# Fitting a nanobody to a bacterial tRNA methyltransferase

How can a binder cover greasy side chains while accommodating the charges beside them? This site on bacterial tRNA (Mo5U34)-methyltransferase poses that problem, with leucines and valines lying among acidic and basic residues on strands and helices.

Target sequence: MLYHRKSPLDHLSQLKAQLVRGGELVLETLVIDGDINDVLVPADRYAKMKNIYFIPSVAALINWLEKVGFKNVRCVDEAITTLEEQRKTDWLENESLVDFLDPNDHSKTIEGYPAPKRAVILANA

Starting nanobody: QVQLVESGGGSVQAGGSLRLSCAASGQTSSIPAMGWFRQAPGKEREGVAALHKRIGRTYYADSVKGRFTVSLDNAKNTVYLQMNSLKPEDTALYYCAADTPGIAIMLGLNAYNYWGQGTQVTVSA

All structures and binding changes here are computed rather than measured. Numbering runs sequentially along each chain, without an antibody scheme. Substitutions are always in the nanobody, and each variant is built on the reference, the best design so far.

## 1. I55Y and I103L

Q: In CDR2, I55 packs against target V76 and V120; in CDR3, I103 meets target L2, L15 and L27. Is this variant expected to keep, gain or lose binding?

A: It is likely to lose a great deal, and no reliable pose emerges. Tyrosine may be too bulky for the valine patch, though either substitution could be responsible.

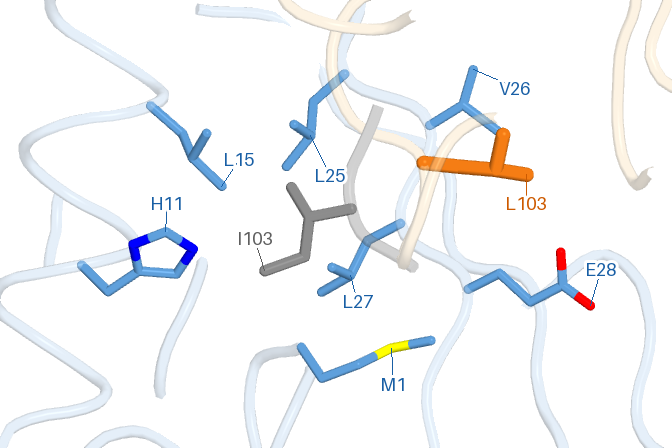
I103L near target L15, L25 and L27, with the old side chain gray, the new one orange and target residues blue. Each close-up shows one of several predicted models, with close polar atoms joined by dashes; the text counts only contacts that most of the models share.

## 2. S30T and A104V

Q: S30 has no steady partner, while A104 hydrogen-bonds to target V26, backbone to backbone. Does the variant lose predicted affinity?

A: Yes. V104 keeps the bond and adds packing on V26, and T30 grazes target Q86 and R87. These contacts do not explain the loss.

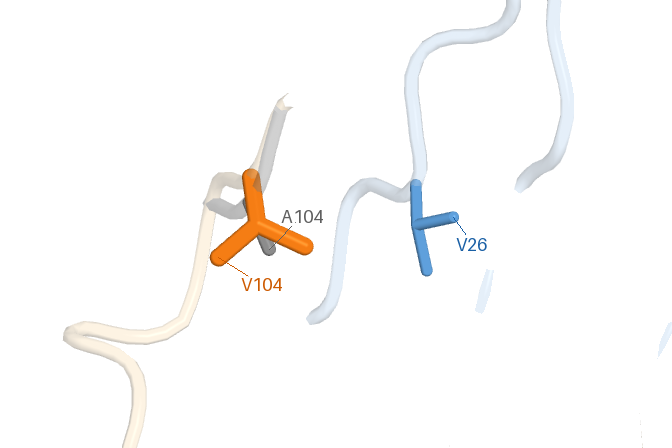
A104V beside target V26.

## 3. I55Y and A104I

Q: I55 rests on target V76 and V120, and A104 pairs with the backbone of V26. Does modelled affinity rise or fall?

A: It falls sharply, with no dependable pose. Both variants carrying Y55 behave this way, which casts suspicion on the ring without isolating it.

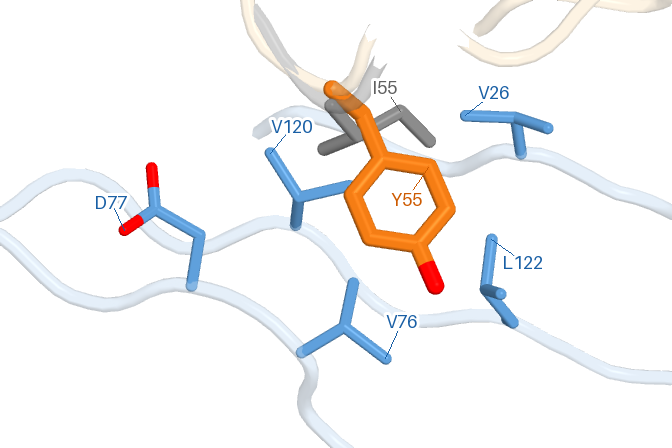
I55Y near target V76, V120 and L122.

## 4. S29F and P32K

Q: In CDR1, S29 makes no lasting contact and P32 only brushes target E28. Is the variant predicted to bind more strongly than the reference?

A: Yes, and it becomes the reference. F29 grazes target K88 and T89, while K32 packs on E28, although near the like-charged target R118. Nanobody H52 gains a hydrogen bond to E28 and packing on V120. Better engagement of E28 may contribute, but the substitutions share the credit.

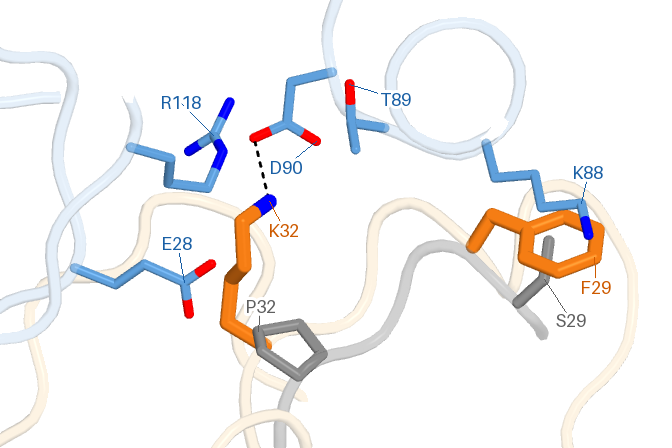
S29F and P32K near target E28, K88, T89 and R118.

## 5. F29E and M106I

Q: F29 lightly touches target K88 and T89, and M106 packs on V26. What is the computed outcome?

A: A reduction. E29 only skims T89, I106 has no steady partner, and nanobody G102 loses its backbone bond to target E28. Branching close to the backbone at 106 may disturb the loop.

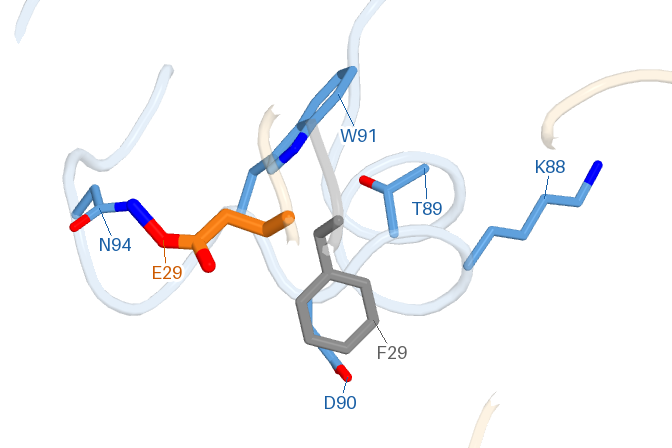
F29E near target K88 and T89.

## 6. A104L and I105L

Q: A104 bonds to and packs on target V26, while I105 lies against L15, Q18 and L19. Should we expect binding to hold, improve or decline?

A: It is likely to improve, and both leucines are carried forward. L104 retains the V26 contacts, and L105 additionally reaches target L25. Nanobody M106 moves from V26 to L19 and G23. Leucine branches farther out than isoleucine, perhaps letting 105 fill the space between helix and strand.

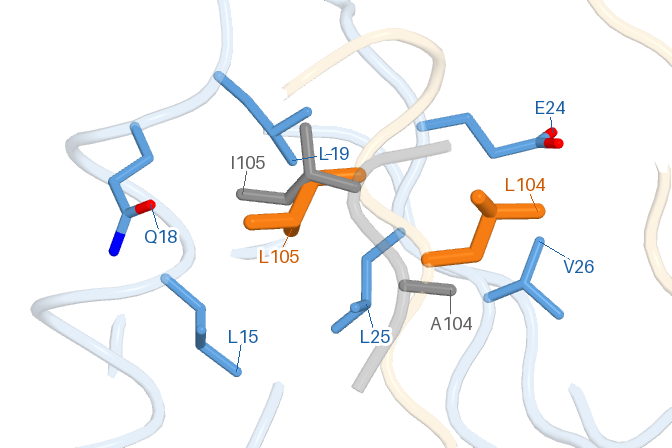
A104L and I105L among target L15, L19, L25 and V26.

## 7. I55F and L105V

Q: I55 covers target V76 and V120, and L105 contacts L15, Q18, L19 and L25. Is predicted affinity lost?

A: Yes, heavily, and no credible pose is found. A ring at 55 may crowd the interface, valine at 105 may underfill it, or both.

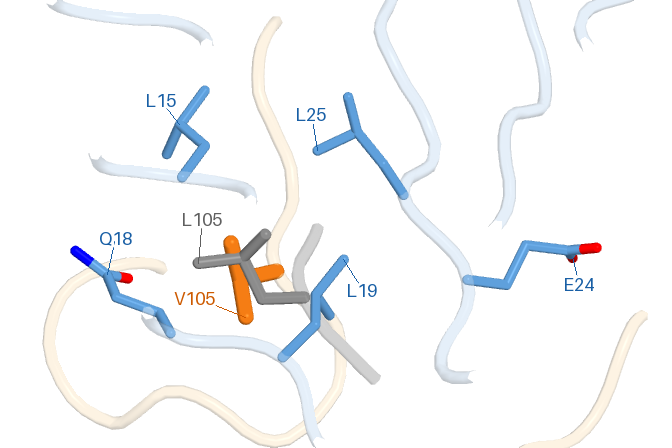
L105V near target L15, Q18, L19 and L25.

## 8. L104F and L105I

Q: L104 sits on target V26, and L105 spans L15, Q18, L19 and L25. Does the variant gain or lose computed affinity?

A: It loses affinity. F104 preserves the V26 contacts, but I105 holds only Q18 and L19. This fits a preference for leucine at 105, although F104 may also matter.

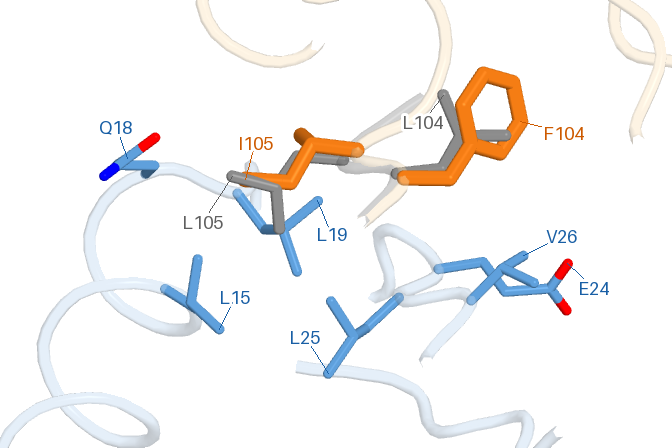
L104F and L105I near target L15, L19, L25 and V26.

## 9. L105F and M106R

Q: L105 nestles among target L15, Q18, L19 and L25, and M106 touches L19, G23 and E24. Is this a stronger binder in the model?

A: No, far weaker, with no trustworthy pose. Both replacements are larger, so crowding is plausible.

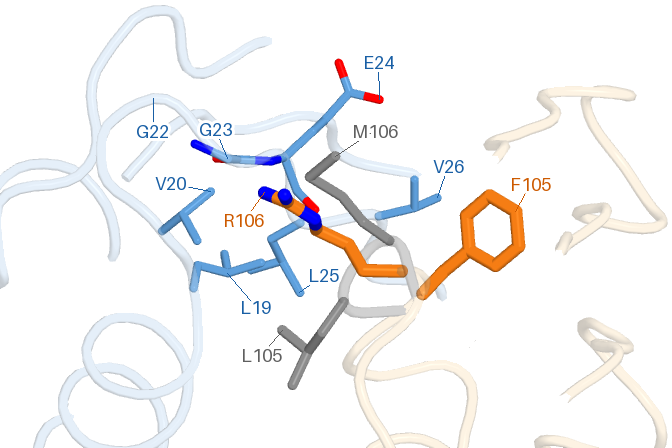
L105F and M106R, laid onto the earlier design's pose, near target L19, G23, E24 and L25.

## 10. T100V and M106L

Q: T100 grazes target M1, while M106 lies along L19, G23 and E24. What happens to predicted binding?

A: It drops steeply. V100 still grazes M1, but L106 makes only faint contact with E24, and nanobody L105 loses target L25. Hydrophobicity alone seems insufficient at 106, though T100V is not tested separately.

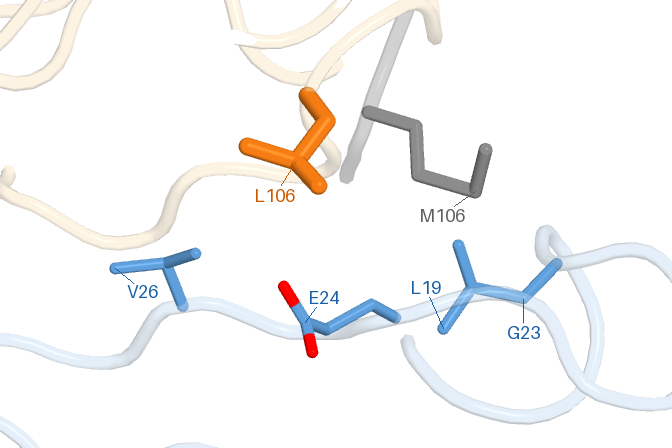
M106L near target L19, G23 and E24.

## 11. Y59L and L104E

Q: Y59 packs on and hydrogen-bonds to target E24, and L104 pairs with V26. Is binding expected to be kept, gained or lost?

A: A large loss is likely, and the pose shifts. L59 still packs on E24 but has no hydroxyl to bond with. E104 leaves V26 for target M1, H11, L15 and L27, hydrogen-bonding to H11 and the L2 backbone. These new contacts apparently cannot replace the original strand pairing.

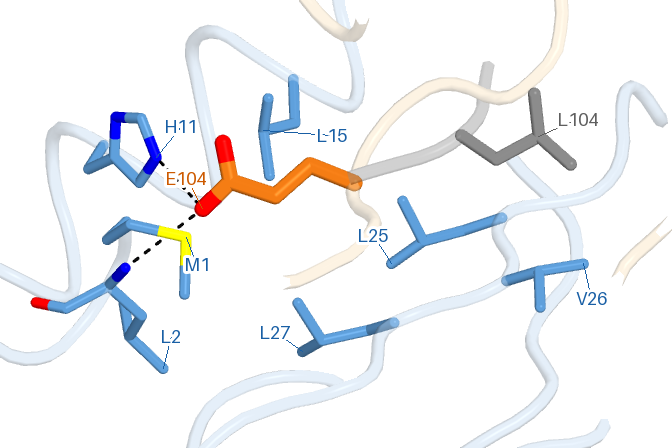
L104E near target M1, H11, L15 and V26.

## 12. K32N and L104A

Q: K32 packs on target E28, and L104 on V26. Does the variant lose modelled affinity?

A: Yes, by a wide margin. N32 hydrogen-bonds to E28, but nanobody H52 loses its own bond there and its V120 packing. A104 retains only the backbone bond to V26. Both shorter side chains may leave the interface looser.

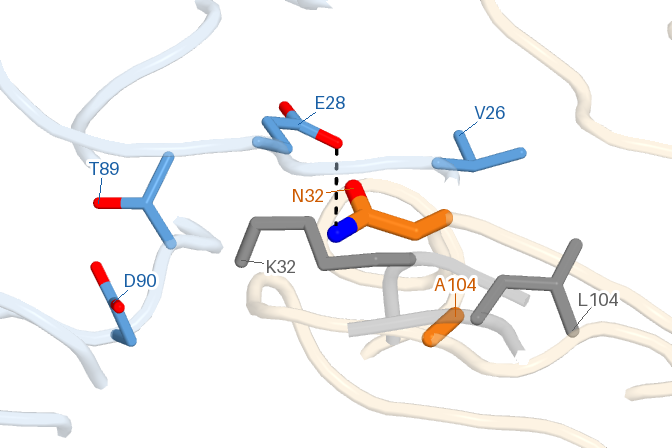
K32N and L104A near target V26 and E28.

## 13. Y59N and P101S

Q: Y59 bonds to target E24, while P101 brushes M1 and E28. Which way does predicted affinity move?

A: Down. S101 forms a backbone bond with M1, and nanobody K32 gains a salt bridge to E28. However, N59 has no stable contact and nanobody M106 loses target L19, G23 and E24, which may outweigh those gains.

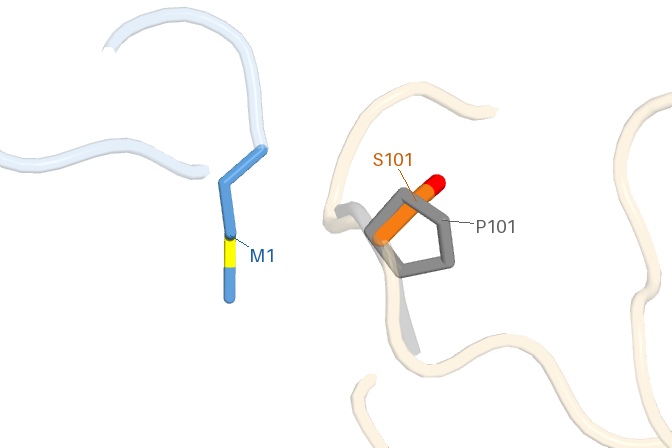
P101S beside target M1.

## 14. P101S

Q: P101 lightly contacts target M1 and E28. With this substitution alone, is binding predicted to be stronger?

A: No, weaker. S101 makes the same light contacts and the K32 salt bridge reappears, but nanobody M106 again loses target L19 and G23. Proline's rigidity probably helps shape CDR3.

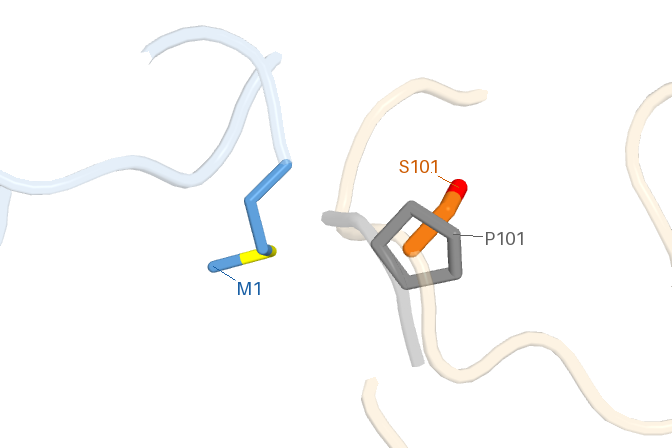
P101S, as a single substitution, beside target M1.

## 15. R57K and L105T

Q: R57 forms a salt bridge with target E24 and packs on E24 and L122. L105 contacts target L15, Q18, L19 and L25. What is the modelled outcome?

A: A large reduction. K57 keeps the salt bridge without the packing, and T105 touches only L19. Conserving charge may count for little when so much nonpolar contact disappears.

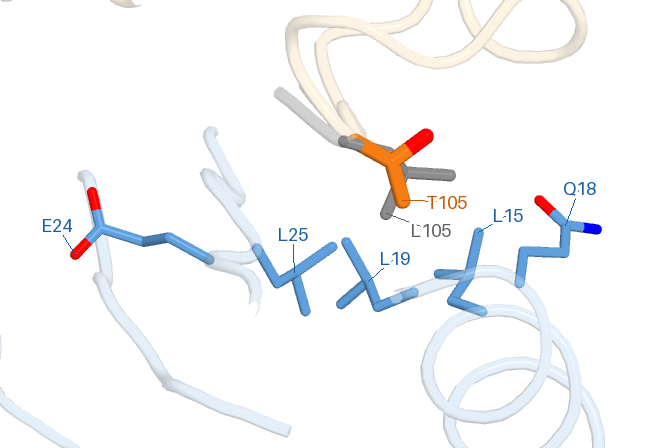
L105T near target L15, Q18, L19 and L25.

## 16. Q27P and F29H

Q: Nanobody Q27 skims target E93 and N94, and F29 packs on K88. Is binding expected to hold, rise or fall?

A: It is likely to fall. Neither replacement finds a steady partner, and nanobody L105 loses target L25. CDR1 contacts may help steady the whole pose.

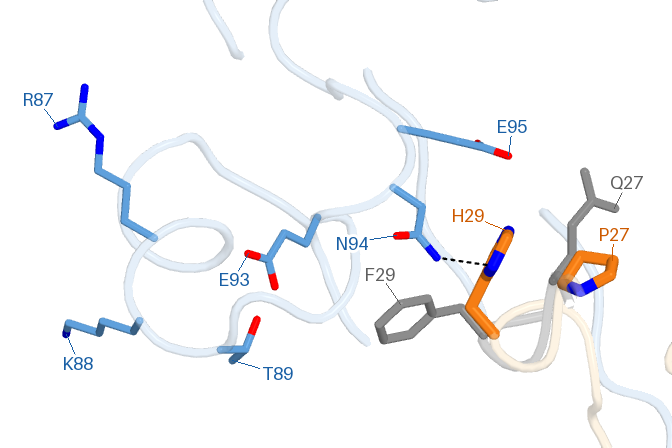
Q27P and F29H near target K88, E93 and N94.

## 17. M106E

Q: M106 packs on target L19, G23 and E24. Does the variant lose predicted affinity?

A: No, it gains affinity and becomes the reference. E106 gives up L19 but keeps G23 and E24, adding a hydrogen bond to the E24 backbone. That bond probably accounts for the gain, despite the two acidic residues being neighbours.

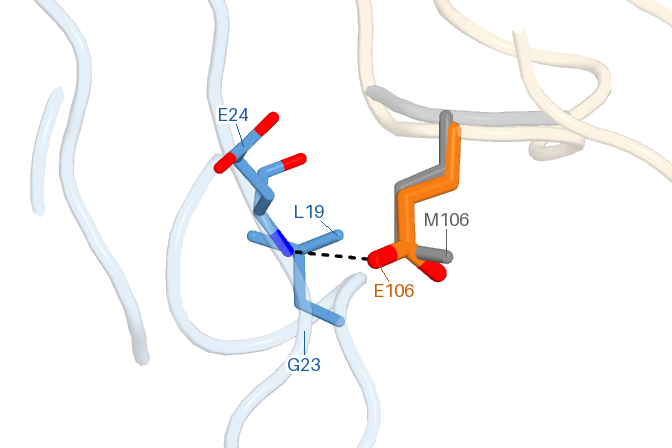
M106E near target L19, G23 and E24.

## What this target wants

The best design carries S29F, P32K, A104L, I105L and M106E. Its modelled interface is confident, and it is predicted to bind far better than the starting nanobody.

Final nanobody: QVQLVESGGGSVQAGGSLRLSCAASGQTFSIKAMGWFRQAPGKEREGVAALHKRIGRTYYADSVKGRFTVSLDNAKNTVYLQMNSLKPEDTALYYCAADTPGILLELGLNAYNYWGQGTQVTVSA

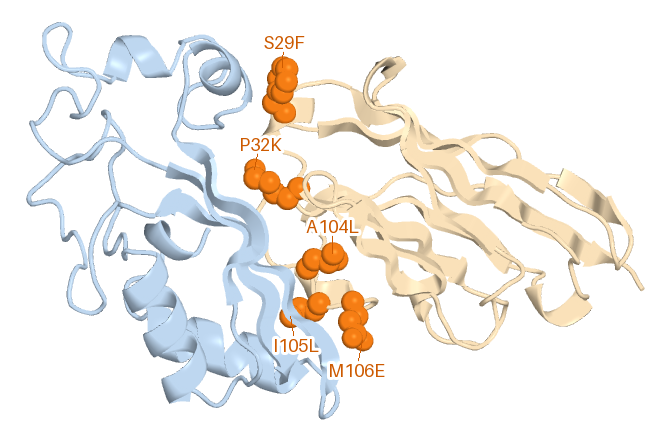
The final complex, with the target pale blue, the nanobody pale orange and side chains that differ from the start as orange spheres.

The predictions favor a CDR3 that pairs with the target's strand, through backbone bonds from G102 to target E28 and from L104 to V26. They favor leucines at 104 and 105, the latter reaching target L15, Q18, L19 and L25, with proline at 101 and a hydrogen-bonding glutamate at 106.

In CDR2, compact, nonpolar I55 covers target V76 and V120. R57 supplies charge and Y59 a hydroxyl to target E24, while H52 bonds to E28. R54, never varied, forms salt bridges with target D77 and E85. In CDR1, aromatic F29 rests on target K88 and long-chained K32 on E28.

The predictions disfavor serine at 101 and, less certainly because these substitutions come in pairs, rings at 55, smaller or aromatic residues at 105, charge at 104, loss of the tyrosine at 59, and isoleucine, leucine or arginine at 106.